A phenylalanine on an exposed strand, with a lysine beside it, marked the binding site on the target, invasion protein IalB from Rhodobacterales. A 65-residue minibinder paired its own short strand with this edge and flanked it with two helices and an N-terminal loop.

Target sequence: MPTRSVIRLALAGLAISATAGLADEFQPYGSVEGWNVFVDVTKKSCLIETVDAAGNVVQMGLTNDRGVAYIGVFTKADTGIKQGDKEAVAILLGDKVFIGEATGMRGNITGGYSGGYVLTDDPSVVDAVAREHEMIVFPEKAYTFAVNLKGTYKAIEMARECNDKQLE

Starting binder: QRFDPDGEDNEAVRDYRRNRHVQLEVPDDEEVLRAVLRRLKEEGAPEEYIRVVEAVIEFARRRAQ

Backbone model:
């Protein structure tokens, strides 16, 4: 039921996404300072996304629980990551190291992206993402890269407003 | 294709909370990381976590050069 309603609303308000097969579950909400904000209609929650110059994709949002956030990073580089792989990983952010478990993903429409996501219930991680300039993901892996965090403060602010609207 | 970190029935969140006790937030400082590594070994932490901490220590050491 919700998917049909969102599809109708999404088409009224948007430049149509190149990922039309996936657009049914995600509705563009807005964009700010290099970040796109989407509604995940099924979860009734919002996420921010950016694609860097190398084509790496970064997606951050809240799980259904809303008390747990996710950080997802995806690349076309040959990572060897398999769907569902569970790995201990590190993220460098500000003057802190966060060490936890990532779940691997091999999602793609064409050309094959792979990567993973980590979960955190620590609000200081979200605050750091909003305030720091850079996040180094997977420094222990050959496919490590740095995420440019410019614009996340405003993007997270917009995503929070977006999240509040999904609850109304 | 976008990923779904929850999976069906929030399995990923349940797994995260079950394993929360092995997750760490520590200063990015070599001496602190080495102290953490010693404690993880003494406590019998999962070997994969030990290897990640070791790699982060090496990464921190290289940045200091």

All structures and effects described here were computed, and none was checked by experiment. Each round mutated the reference, meaning the best binder so far.

Round 1 combined D6T and V13M, which were predicted to weaken binding. The binder's loop residue D6 had hydrogen-bonded to the backbone of target N64, and both it and V13, in the first helix, had rested against target T63. The variant could not be placed reliably, so the cause remained open.

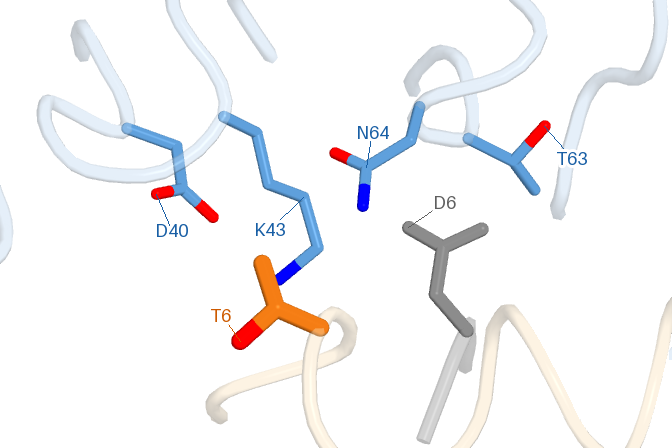
D6T is overlaid on the earlier pose near target T63 and N64, with the old side chain gray, the new one orange and target residues blue. Each close-up shows one of several predicted models, with close polar atoms joined by dashes; the text counts only contacts that most of the models share.

In round 2, D4E with R63W also gave weaker predicted binding. Binder D4 had formed a salt bridge with target K43, while R63, in the third helix, only grazed target L92. Glutamate keeps the charge, so its extra length or the tryptophan's bulk may have been responsible, but no dependable structure emerged.

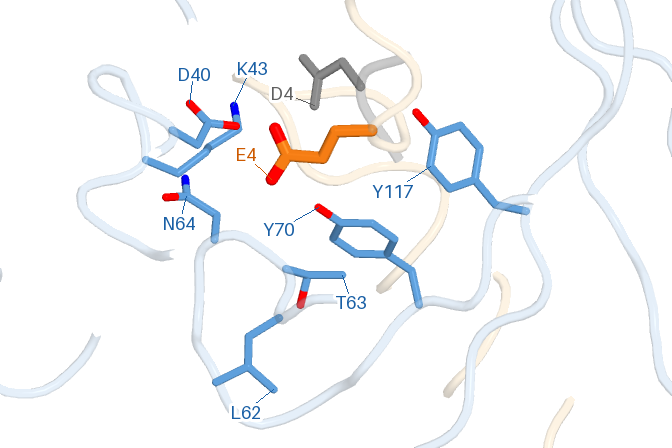
D4E is shown near target D40, K43 and Y70.

The round 3 variant, Y16L with V52M, was predicted to bind more weakly. Binder Y16 had lain against target V68, L119 and T120 and hydrogen-bonded to D121, which a leucine side chain cannot do. V52, in the third helix, had fitted against target A88, V89, A90 and E140. The new pose was uncertain, and either mutation could have hurt.

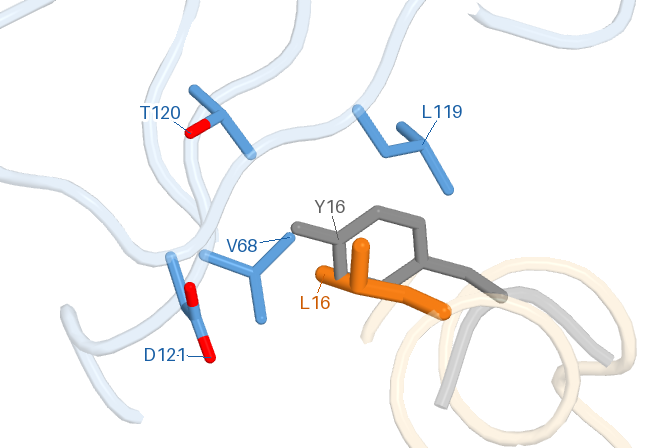
Y16L is shown with target V68, L119, T120 and D121.

R17Y, alone in round 4, was predicted to weaken binding. This arginine in the binder's first helix had paired with target D65. Losing that salt bridge was the likely cost, although the tyrosine's placement was unresolved. The starting design remained the reference.

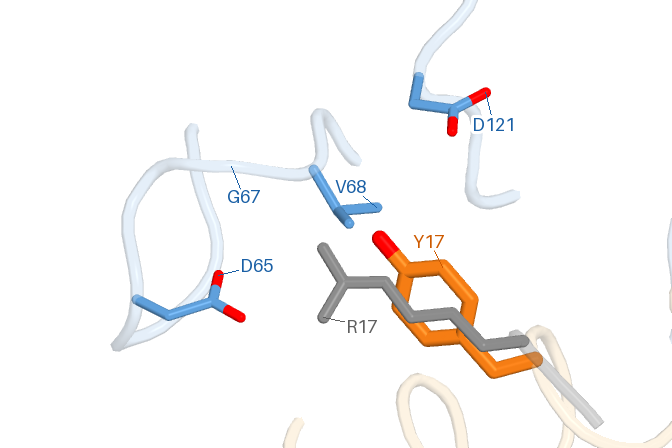
R17Y is shown near target D65, V68 and D121.

Round 5 introduced P5V and E48K, and the variant was predicted to bind more tightly. Valine kept the proline's contacts with target Y70 and Y117. In the third helix, E48 had sat against target E87 and hydrogen-bonded to the A88 backbone, whereas lysine formed a salt bridge with target E101. A positive charge plausibly suited this acidic neighborhood, though neither mutation was tested alone. Both were carried forward.

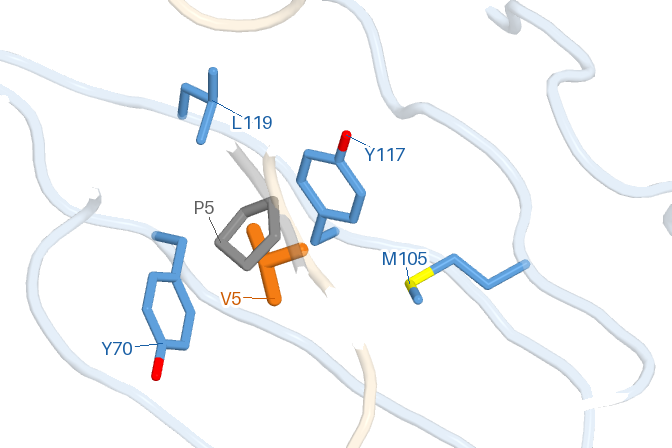
P5V is shown beside target Y70 and Y117.

R2F and V5P, in round 6, left predicted binding about the same. Binder R2 had touched target F26, and phenylalanine reached F38 and L47 as well, while the restored proline lacked valine's contacts with target Y117. A gain may have offset a loss, and neither mutation was kept.

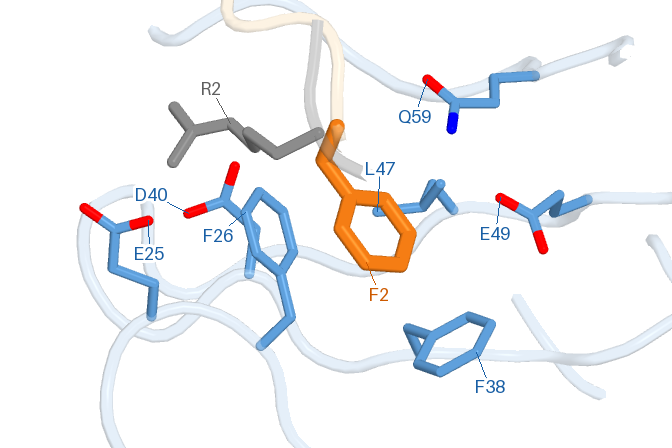
R2F is shown among target F26, F38 and L47.

Round 7 paired V53E with F59S and was predicted to weaken binding greatly. In the binder's third helix, F59 had covered target L92, I136 and P139, and V53 had just brushed I99. Removing a ring while placing a charge near nonpolar surface could have disrupted the interface or the binder's own fold, but there was no trustworthy pose to inspect.

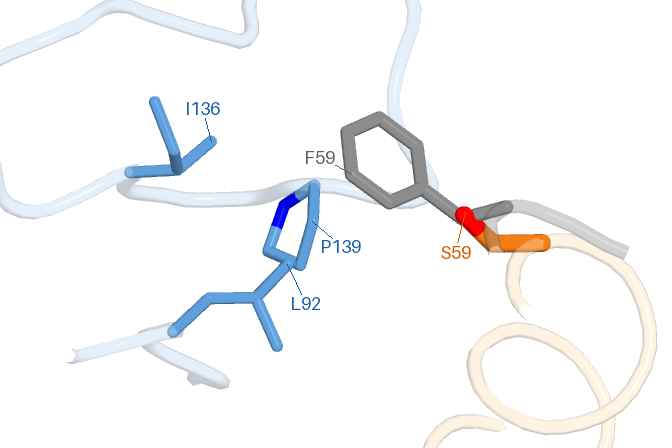
F59S is shown with target L92, I136 and P139.

With E25F in round 8, the binder was predicted to bind much more tightly. On the binder's strand, glutamate had made a salt bridge with target K96 and a hydrogen bond to S124, but lay close to the like-charged D122. Phenylalanine nestled among target L93, K96, V97, F98, S124, V125 and A128. Burying this largely hydrophobic patch apparently outweighed the lost polar bonds, and F25 joined the reference.

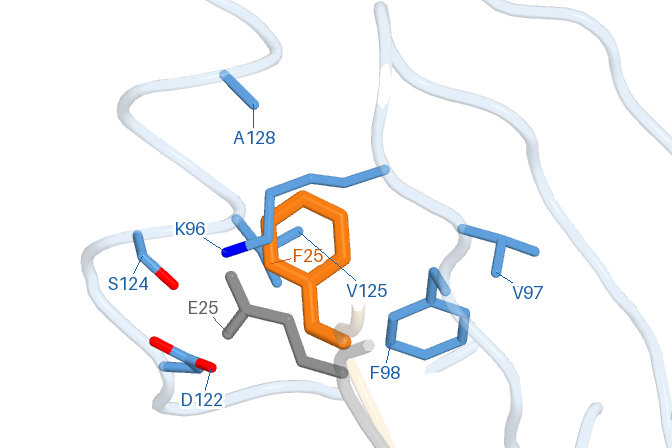
E25F is shown among target K96, F98, V125 and A128.

Round 9 tested L24E, which was predicted to strengthen binding and was retained. The binder kept its backbone hydrogen bond to target I99 but lost leucine's packing there. Elsewhere, binder V53 settled against I99 and Y49 gained a hydrogen bond to target E101. The glutamate's own contacts did not explain the improvement.

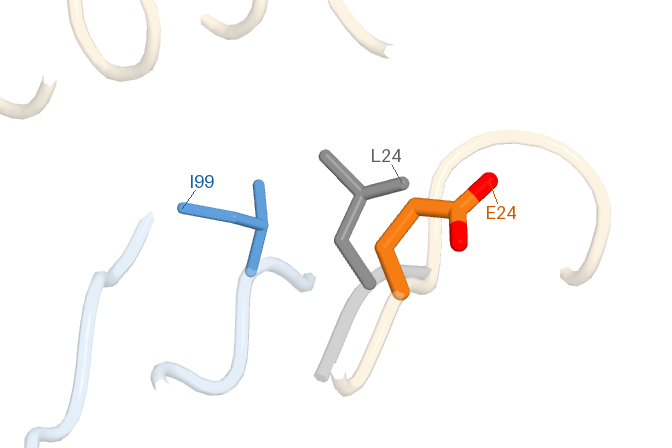
L24E is shown beside target I99.

Weaker binding was predicted for Y49L in round 10. Leucine still reached target A88 and G100 from the third helix, and added I99, but could not hydrogen-bond to E101. The tyrosine hydroxyl probably mattered, although distant contacts, including the salt bridge from binder D4 to target K43, also disappeared.

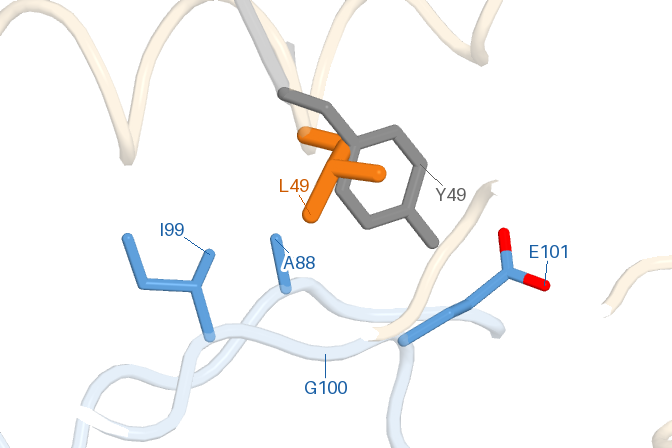
Y49L is shown with target A88, I99, G100 and E101.

Q1K and V56K together, in round 11, were predicted to weaken binding sharply. Binder Q1 had contacted target Q59 and I109, and V56 in the third helix had leaned on target V97. Forcing a lysine against that hydrophobic side chain seemed the likelier problem, but the pairing and an unreliable pose left this unproven.

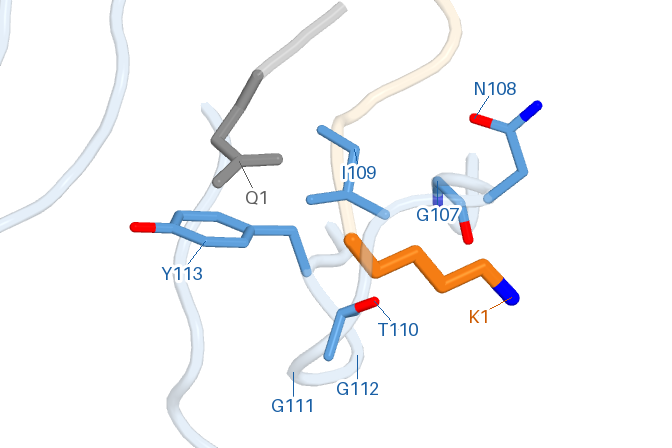
Q1K is overlaid on the earlier pose near target I109 and Y113.

The round 12 variant, R2Y with F25R, was predicted to bind far more weakly. Binder position 2 exchanged target F26 and F38 for E49. Arginine at 25 hydrogen-bonded to target S124, but gave up most of the ring's packing and put a positive charge beside K96. Together with round 8, this suggested that the patch preferred a hydrophobic group to either charge.

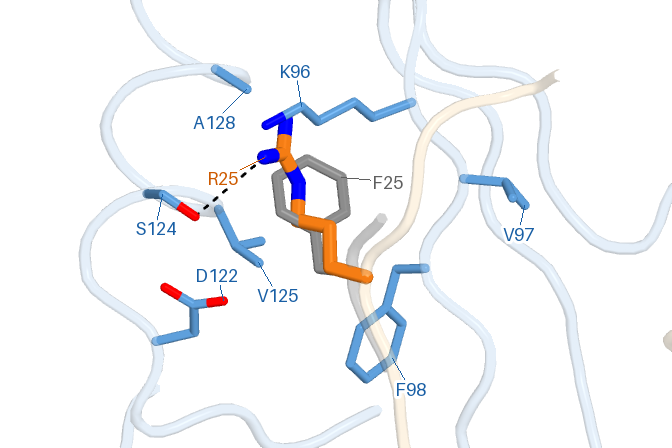
F25R is shown near target K96, F98 and S124.

Round 13 brought V5P and F59R, with essentially no change in predicted binding. Proline kept the packing against target Y70 and Y117, and arginine stayed on target P139 while losing E140. An aromatic ring at binder position 59 therefore appeared dispensable. The reference was still the round 9 design.

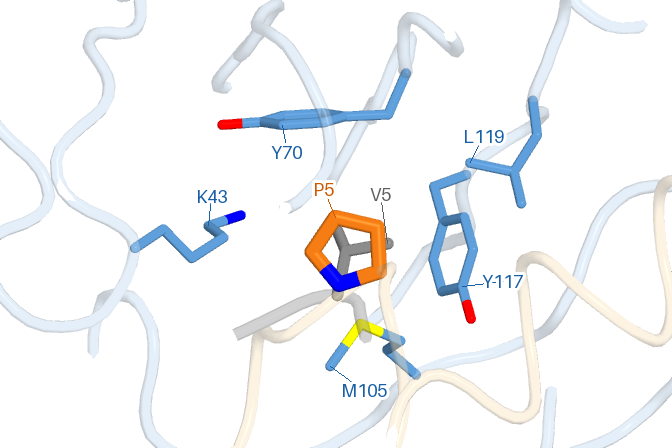
V5P is shown near target Y70, M105 and Y117.

In round 14, D28L and F59Y were predicted to strengthen binding. Just past the binder's strand, position 28 kept its backbone hydrogen bond to target D95, while its packing moved from K96 to V97. Tyrosine touched target P139 and E140, as phenylalanine had. The new nonpolar contact offered a plausible explanation, though only the pair was tested. Both entered the reference.

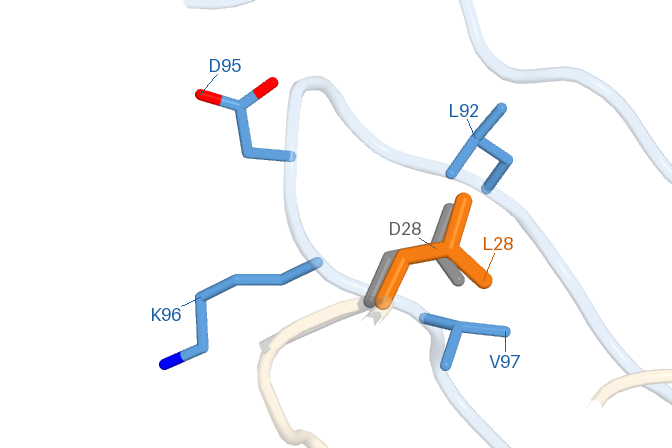
D28L is shown with target D95, K96 and V97.

Carrying V5R and V26I, the round 15 variant was predicted to bind more weakly and was set aside. Arginine lay across target Y70, M105 and Y117 but approached the positive K43. Isoleucine preserved the backbone pairing with target V97. Charge repulsion may have been the cost, though the extra bulk at 26 could not be excluded.

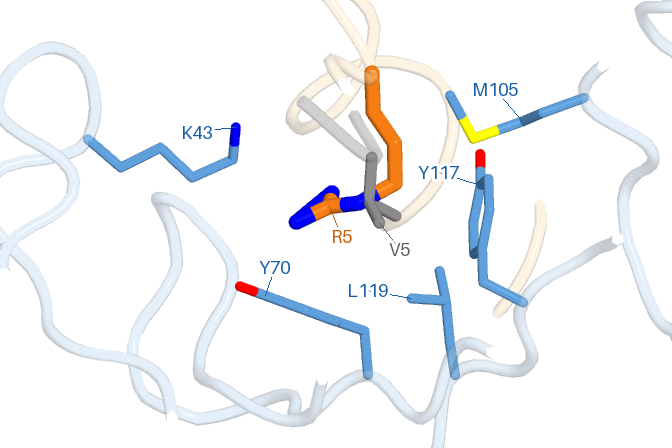
V5R is shown near target K43, Y70 and Y117.

Round 16 tried F3H with V5I, and predicted binding held about level, so the reference stood. Binder F3 had contacted target V57, Q59, F74, M105, I109 and Y113, of which histidine retained only I109. Isoleucine added target M105 and perhaps compensated, but the contacts did not fully explain the tolerance.

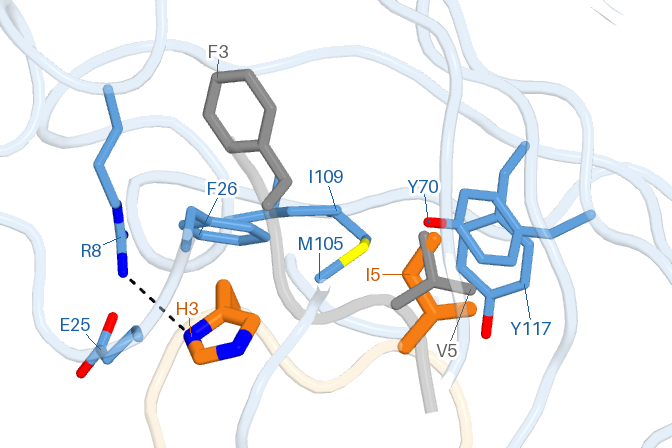
F3H and V5I are shown with target Y70, M105, I109 and Y117.

The best design was that of round 14, which carried P5V, L24E, E25F, D28L, E48K and F59Y and was predicted to bind far more tightly than the start.

Final binder: QRFDVDGEDNEAVRDYRRNRHVQEFVPLDEEVLRAVLRRLKEEGAPEKYIRVVEAVIEYARRRAQ

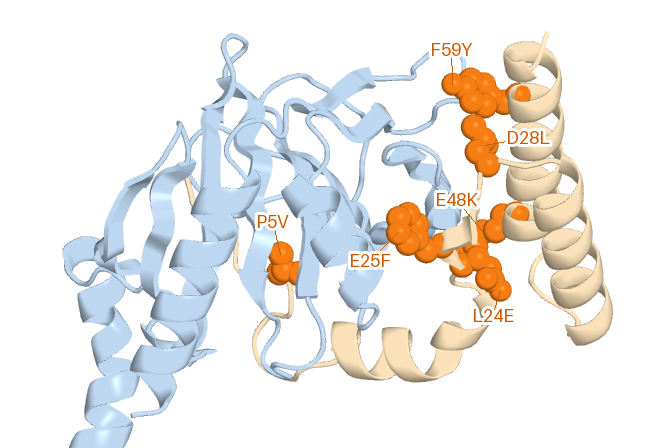
The final complex is shown with the target pale blue, the binder pale orange and side chains that differ from the start as orange spheres.

Overall, the predictions favored a binder whose backbone at positions 24, 26 and 28 paired with target I99, V97 and D95, with phenylalanine at 25 filling the patch beside target F98. Glutamate was preferred to leucine at 24. Around this core, they favored arginine at 17 for target D65 and tyrosine at 49 for target E101. Paired mutations gave less direct support for tyrosine at 16, lysine at 48, leucine at 28 and small hydrophobic side chains at 52, 53 and 56.

Binder positions 3, 5 and 59 tolerated some variety. The changes to avoid were a charge at 25 and loss of the polar contacts at 17 and 49, and probably also charges at 53 or 56 and a positive side chain near target K43.